Researcher: The target is a metal-binding protein from Lacticaseibacillus.

Target sequence: MLKWTIQELMKHDEQPLHFSTTLDVKDDLQDRDPEILDVSPIQVSGDVLYDRGDFLVSVNLTGTLVVPSTRSLKPVTMPQNFTFSEIYLTDEGHADQYEDGEILMPLEESELNLLPAVEDHLLLSIPMQVLTPEEAATGDMPAGDEWEVLAEDEYKKRTEEKKKADNPFAKLKGMFPDQDES

Starting binder sequence: SPEVAIPVRADSLEEAARKIEARGVEAEVQAFERQGLVVDRLVVRRGDEVVAFDYPHPPGEPNENAPVYLRILR

Folding the sequences together gives this model.
Amino acid sequence: MLKWTIQELMKHDEQPLHFSTTLDVKDDLQDRDPEILDVSPIQVSGDVLYDRGDFLVSVNLTGTLVVPSTRSLKPVTMPQNFTFSEIYLTDEGHADQYEDGEILMPLEESELNLLPAVEDHLLLSIPMQVLTPEEAATGDMPAGDEWEVLAEDEYKKRTEEKKKADNPFAKLKGMFPDQDES
Amino acid sequence: SPEVAIPVRADSLEEAARKIEARGVEAEVQAFERQGLVVDRLVVRRGDEVVAFDYPHPPGEPNENAPVYLRILR
């Protein structure tokens, strides 16, 4: 359970409230990113500390996401194991007390609910480029036996290389055996 | 069957998809959000073979797609 009343959490000013649970968030994540193919149960553990009127939260997440390769749409299994920290402010004037690198969240309700933060951080964990291990190792674009698609920069490279290969002086360089090989 | 590269130059992914489909190859444009960006995706399919190109851009800004070229070998 990742939801508590503020009154309950205020008792944890010397010893943090510890939590550990398993969440099923597949439907929620797929509603926000329909490209997600699967989500394992997510193990969620962490602490909430009440400090000087604010709630200091640390969360560890472990689980697995499956998303399509951004190159071939083949499924890619992505293990997730990371920690995030957020500070929930009861008073906007407290923001000046924290460093710029800290994530500050307004607390506008009588309860603290960490489920939205967990889901947000899982979605943020998906990189802009997702590749299968094979695609990451080769670096090549997929192609069929009878077709390929090229981005403009790759098309320009191949056109320029073809012009060099058709240059008559390139043949003369290949006829001198002590040139380097590559 | 021809073994020639057929360029598909287009100023948008939707135009590129239409030109690719006119040559008998399935193509479609998808859009989704990831990491605060809009991602436009061109998907090209022939049989079981799939290739996708992602073009991320900020919300509310024009999509500046790079042209794509289709090479048909046969």
């Amino acid at each position: 359970m990742l939801k508590w009343t503020i009154q309950e959490l205020m008792k944890h000013d010397e010893q943090p409230l510890h939590f550990s649970t398993t969440l099923d968030v597949k439907d929620d994540l797929q509603d926000r990113d329909p490209e997600i193919l699967d989500v394992s149960p997510i193990q969620v553990s962490g602490d909430v500390l009440y400090d000087r009127g604010d709630f200091l939260v640390s969360v560890n997440l472990t689980g697995t996401l499956v998303v399509p390769s951004t190159r071939s749409l083949k499924p890619v299994t992505m293990p997730q194991n990371f920690t995030f920290s957020e500070i929930y402010l009861t008073d906007e004037g407290h923001a000046d007390q924290y460093e710029d690198g800290e994530i500050l969240m307004p607390l506008e309700e009588s309860e603290l609910n960490l489920l939205p933060a967990v889901e947000d951080h899982l979605l943020l964990s998906i990189p802009m480029q997702v590749l299968t291990p094979e695609e990451a190792a080769t670096g090549d674009m997929p192609a069929g036996d009878e077709w390929e698609v090229l981005a403009e920069d790759e098309y320009k490279k191949r056109t320029e290389e073809k012009k060099k290969a058709d240059n008559p002086f390139a043949k003369l360089k290949g006829m001198f055996p002590d040139q380097d090989e590559s | 069957s021809p073994e020639v590269a057929i360029p598909v130059r287009a100023d948008s992914l939707e135009e590129a998809a239409r030109k690719i489909e006119a040559r008998g190859v399935e193509a479609e444009v998808q859009a989704f959000e990831r990491q605060g960006l809009v991602v436009d995706r061109l998907v090209v399919r022939r049989g079981d073979e799939v290739v996708a190109f992602d073009y991320p851009h900020p919300p509310g800004e024009p999509n500046e797609n790079a042209p794509v070229y289709l090479r048909i070998l046969r």

Every structure and binding effect here is inferred by computation, and none has been observed.

The first variant is R34K+R74A. Binder R34 forms a salt bridge with target D33 and lies against I126 and M128, while binder R74 has no consistent partner. How do you rate the pair's effect on binding?

Modeller: Very harmful, the prediction says. No reliable bound pose emerges, so the starting sequence remains the working design. Lysine keeps the charge but lacks arginine's broad, flat tip, which may matter here, though R74A could also be responsible.

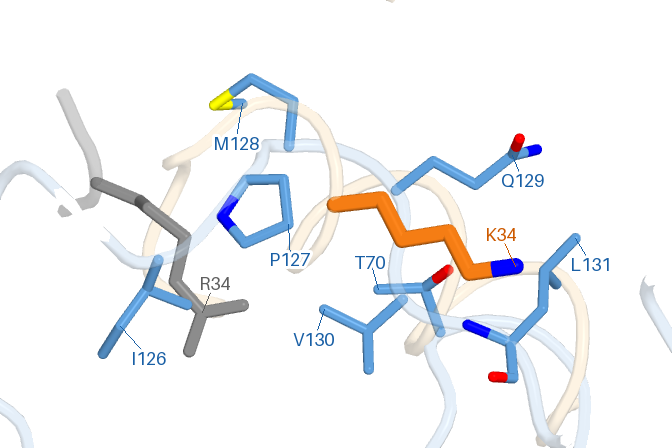
R34K is overlaid on the earlier pose near target I126, P127 and M128, with the old side chain gray, the new one orange and target residues blue. Dashes in these pictures mark polar contacts in a single prediction; the text counts only contacts that most of the models share.

Researcher: Next is R71L, on the binder's fifth strand. The arginine makes a backbone hydrogen bond and a salt bridge with target E148, but sits near the positive target R158. Is the change positive, negative or null for affinity?

Modeller: Positive, as predicted, and it enters the working design. The leucine rests against target W147. The strand also appears to slide by one residue: binder V68 takes over from P67 in backbone bonding to target E152, and binder L70 replaces Y69 opposite target L150. A nonpolar side chain beside tryptophan probably favors this alignment.

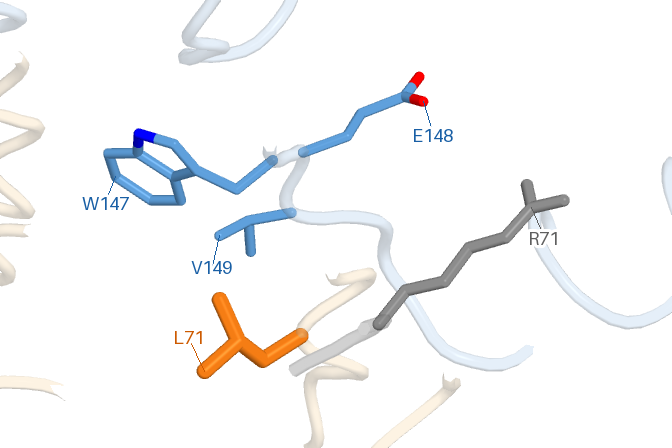
R71L is shown on the new pose with target W147, E148 and V149.

Researcher: Binder L70 now pairs its backbone with target L150 and touches Y155. Does L70Y improve complementarity?

Modeller: No, predicted binding worsens sharply, and leucine stays. The variant has no dependable pose. The larger ring may be hard to accommodate in this version of the binder, but the contacts don't establish that.

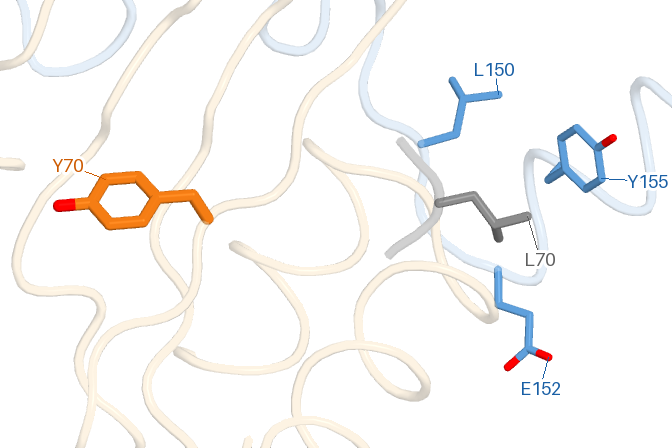
L70Y is overlaid on the earlier pose beside target L150, E152 and Y155.

Researcher: A17R+K19R alters the binder's first helix, where neither residue has a lasting target contact. Do you estimate that it improves, impairs or maintains binding?

Modeller: It is expected to improve binding, and both changes are kept. Neither arginine settles against the target. Elsewhere, binder Q35 meets target L124, binder R46 hydrogen-bonds to the backbone of target E146, and binder Y69 reaches target M141. Binder E49 also moves away from the like-charged target D145. Any effect seems indirect, and the contacts don't reveal its cause.

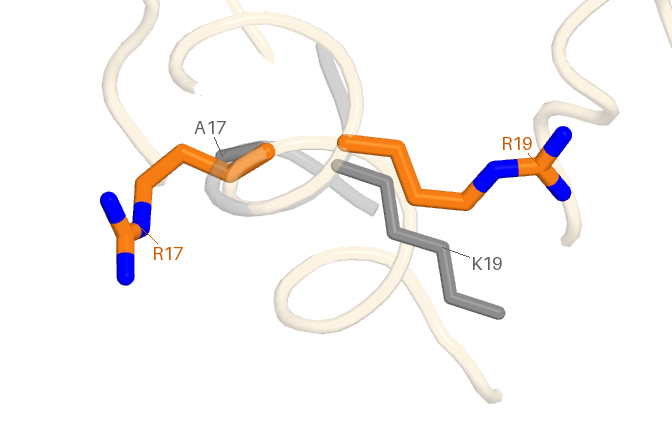
A17R and K19R are shown with no target residue near enough to draw.

Researcher: Consider R34Y+V50N. Binder R34 still engages target D33, I126 and M128, and V50, on the fourth strand, sits against target S72 and L73. What is your rating?

Modeller: Strongly harmful to modelled binding, so neither is adopted. No convincing complex forms. Tyrosine cannot make the salt bridge, and asparagine would put a polar amide beside a leucine. Either could account for the loss.

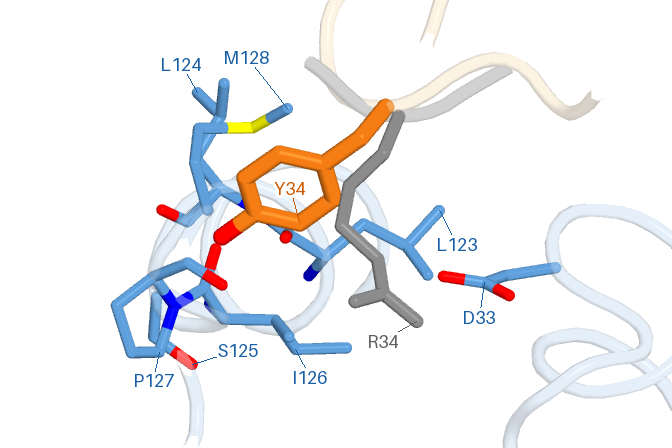
R34Y is overlaid on the earlier pose near target D33, I126 and M128.

Researcher: L70Y comes up again, now with the helix arginines present. Binder L70 bonds to the backbone of target L150 and contacts E152 and Y155. Positive, negative or null?

Modeller: Heavily negative for predicted affinity, again without a trustworthy pose. The helix changes evidently don't help the binder accept tyrosine, and the working design keeps L70.

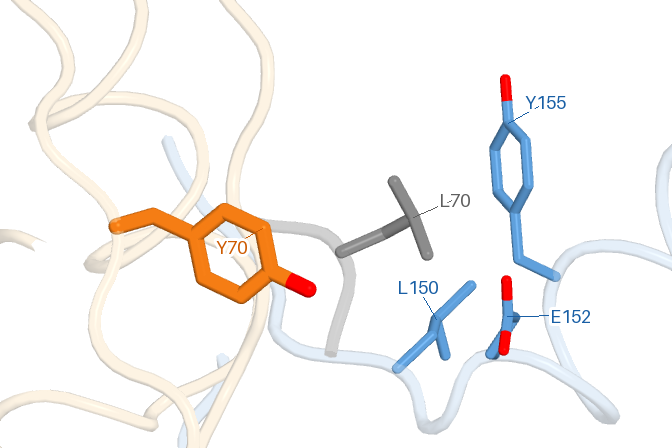
L70Y is superimposed on the earlier pose with target L150, E152 and Y155.

Researcher: Binder D54, on the fourth strand, lies against target T70. Does D54Q make a better match?

Modeller: Yes, computed binding improves, and Q54 is carried forward. It still touches target T70, while binder Q35 gains a hydrogen bond to the backbone of target L123. A neutral amide may be easier to tuck into the interface than a carboxylate, though that is only an inference.

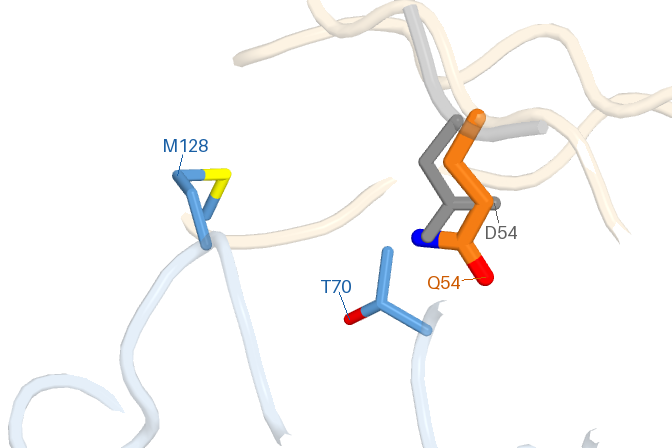
D54Q is shown with target T70 and M128.

Researcher: On the same strand, binder V51 nestles against target P142, W147 and V149. What do you estimate for V51D?

Modeller: It likely impairs binding severely, and valine is retained. The prediction cannot place the binder with confidence. Aspartate would bury a charge among nonpolar groups, shedding water with little in return, and it is also less suited to a strand than valine.

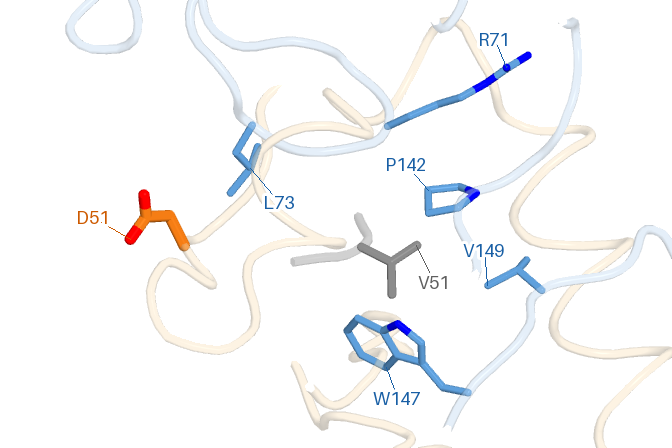
V51D is overlaid on the earlier pose near target P142, W147 and V149.

Researcher: Take Q35N+Q54D+L70I. The binder's loop residue Q35 hydrogen-bonds to the backbone of target L123, L124 and I126 and leans on L124 and M128. Binder Q54 touches target T70, and binder L70 meets target L150 and Y155. How do these rate?

Modeller: About neutral for predicted binding, leaving the working design as it is. The shorter N35 keeps the bonds to target L123 and I126 but loses the L124 bond and the M128 contact. Binder D54 and I70 keep their predecessors' partners. Aspartate at 54 is thus tolerated in this company, although opposing effects could be cancelling.

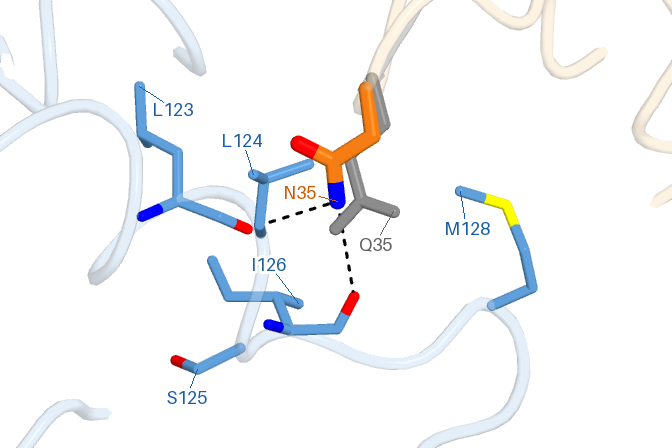
Q35N is shown with target L123, L124, I126 and M128.

Researcher: Binder A52 pairs its backbone with target R71 and touches target L73. Is A52F positive, negative or null?

Modeller: The predicted effect is strongly negative, with no credible pose, so alanine stays. Backbone pairing holds the chains close here, probably leaving too little room for a phenyl ring.

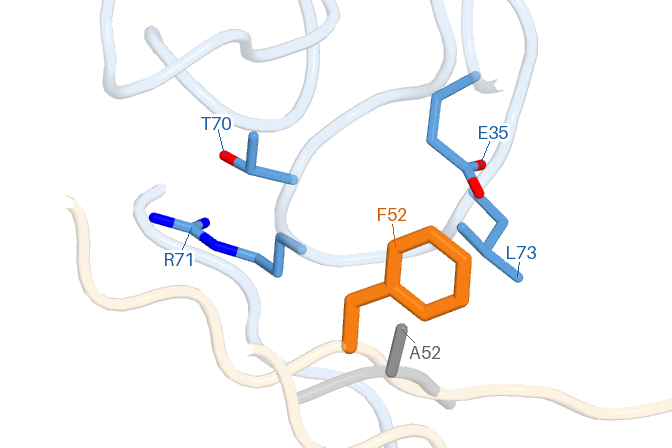
A52F is shown near target E35, T70, R71 and L73.

Researcher: Now A5G+Y69E+L70Y. Binder A5, in a loop, has no regular partner. Binder Y69 rests on target M141, V149 and A151, and binder L70 still meets target L150 and Y155. Does complementarity improve?

Modeller: Yes, modelled binding improves, and all three join the working design. Binder E69 forms a salt bridge with target R71 while still touching V149. Binder Y70 keeps the backbone bond to target L150 and lies against E152 and Y155. The backbone of binder G5 hydrogen-bonds to target Y155, and binder E3 gains a salt bridge with target R158.

Since L70Y fares badly alone, its surroundings seem decisive. Glycine may make room, or the new charge pair may steady the strand, but no single change can be credited.

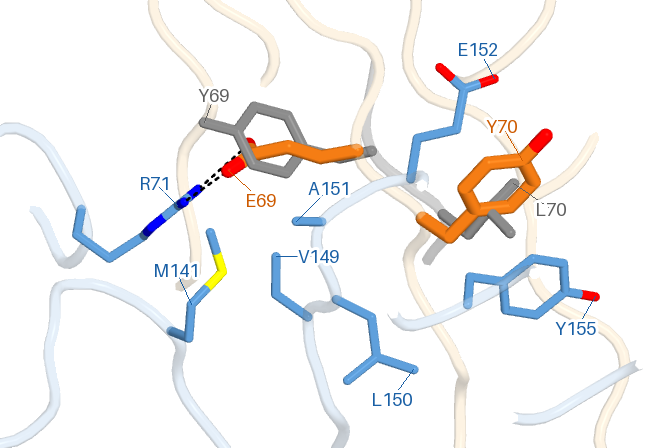
L70Y and Y69E are shown with target R71, V149, L150, E152 and Y155.

Researcher: In E33Q+R45E+L73V, binder E33 has no stable contact, binder R45 only grazes target L73 and W147, and binder L73 rests on target W147. What is your estimate?

Modeller: Predicted binding is greatly impaired, no firm pose is found, and the set is dropped. Valine may be too short to cover the tryptophan, or the charge reversal at 45 may be unwelcome near the target's acidic loop. This variant cannot separate the three changes.

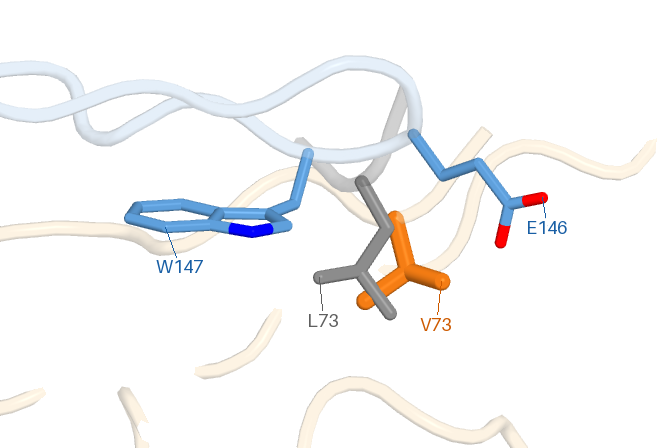
L73V is shown with target E146 and W147.

Researcher: How would you rate F32N+E69S? Binder F32, on the second strand, lies against target E35, and binder E69 pairs with target R71 and touches V149.

Modeller: Very harmful in the prediction, so both are left out. Binder N32 only brushes target E35, and binder S69 hardly reaches target V149 and L150. The salt bridge is gone, as are the contacts of binder Q35 with target M128 and binder R41 with target L73. Shortening both side chains plausibly loosens the fit.

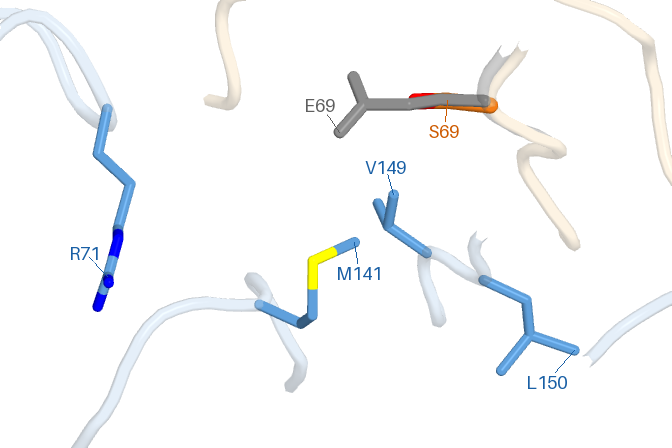
E69S is shown with target R71, M141, V149 and L150.

Researcher: R34Y+E69Y replaces the binder residues that form salt bridges with target D33 and R71, respectively. Positive, negative or null?

Modeller: Steeply negative for computed affinity, with no reliable pose, and the working design stands. Both charge pairs become impossible. Tyrosine at 69 is compatible with earlier designs, which casts suspicion on R34Y, but those designs lack Y70, so the cause remains open.

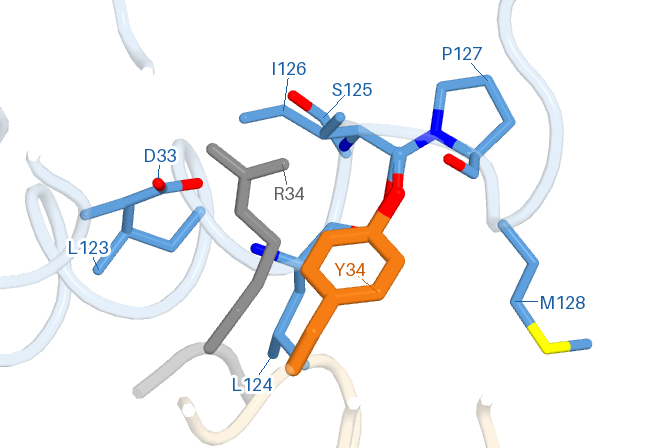
R34Y is shown near target D33, L124, I126 and M128.

Researcher: With E3W+F32A+Q35T, binder E3 starts out paired with target R158, though close to the like-charged E148. Binder F32 touches target E35, and binder Q35 bonds to the backbone of target L123, L124 and I126. Is the fit improved?

Modeller: No, expected binding is far worse, and none is kept. Binder W3 lies across target Y155, R158 and K162, but without the salt bridge. Binder A32 and T35 scarcely reach the target, and binder R34 slips off target I126 and M128. The tryptophan's new contacts apparently cannot offset these losses.

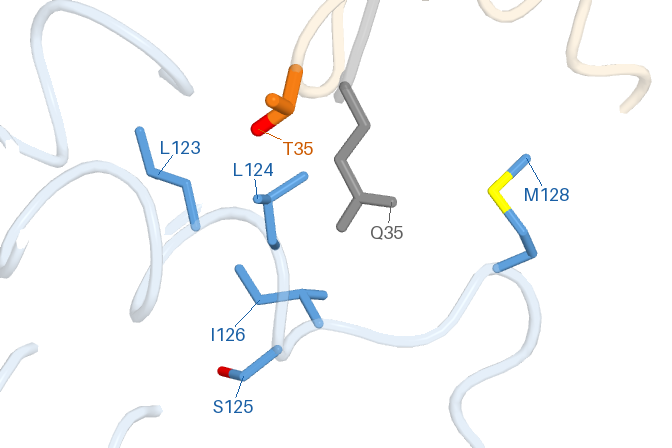
Q35T is shown with target L123, L124, I126 and M128.

Researcher: Which design is best overall?

Modeller: The one carrying A5G+A17R+K19R+D54Q+Y69E+L70Y+R71L. It has a confidently modelled interface and is predicted to bind far better than the start.

Final sequence: SPEVGIPVRADSLEEARRRIEARGVEAEVQAFERQGLVVDRLVVRRGDEVVAFQYPHPPGEPNENAPVEYLILR

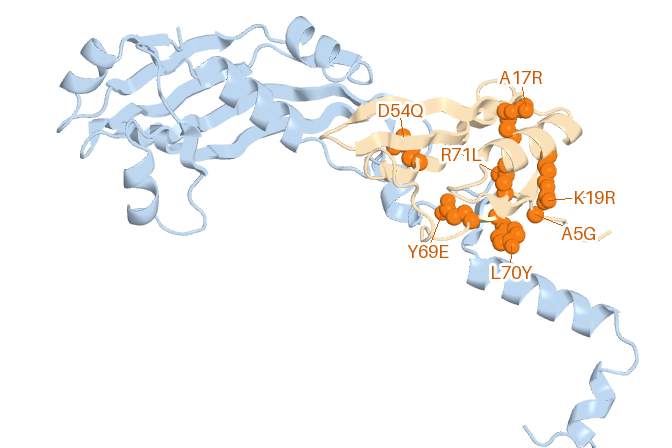
The final complex has the target in pale blue, the binder in pale orange and side chains that differ from the start as orange spheres.

Researcher: What does this target want from a binder?

Modeller: The predictions favor backbone pairing at two sites: binder V68, Y70, I72 and R74 along the target stretch from E146 to E152, and a small residue at binder 52 opposite target R71. They favor nonpolar side chains around target W147, supplied by binder V44, V51, L71 and L73, and around target L73, supplied by binder V43 and V50.

The best design also has binder R34 against target D33, binder E69 against target R71 and binder E3 against target R158, plus F32 and an amide at 35 that reaches the target backbone. Support for these comes only from combined changes. Neutral glutamine is favored at 54, though aspartate can be tolerated.

The predictions argue against charge at binder 51, bulk at 52, and tyrosine at 70 without the accompanying changes at 5 and 69. Every variant that replaces R34 or shrinks F32 also fares much worse, so both are best left alone.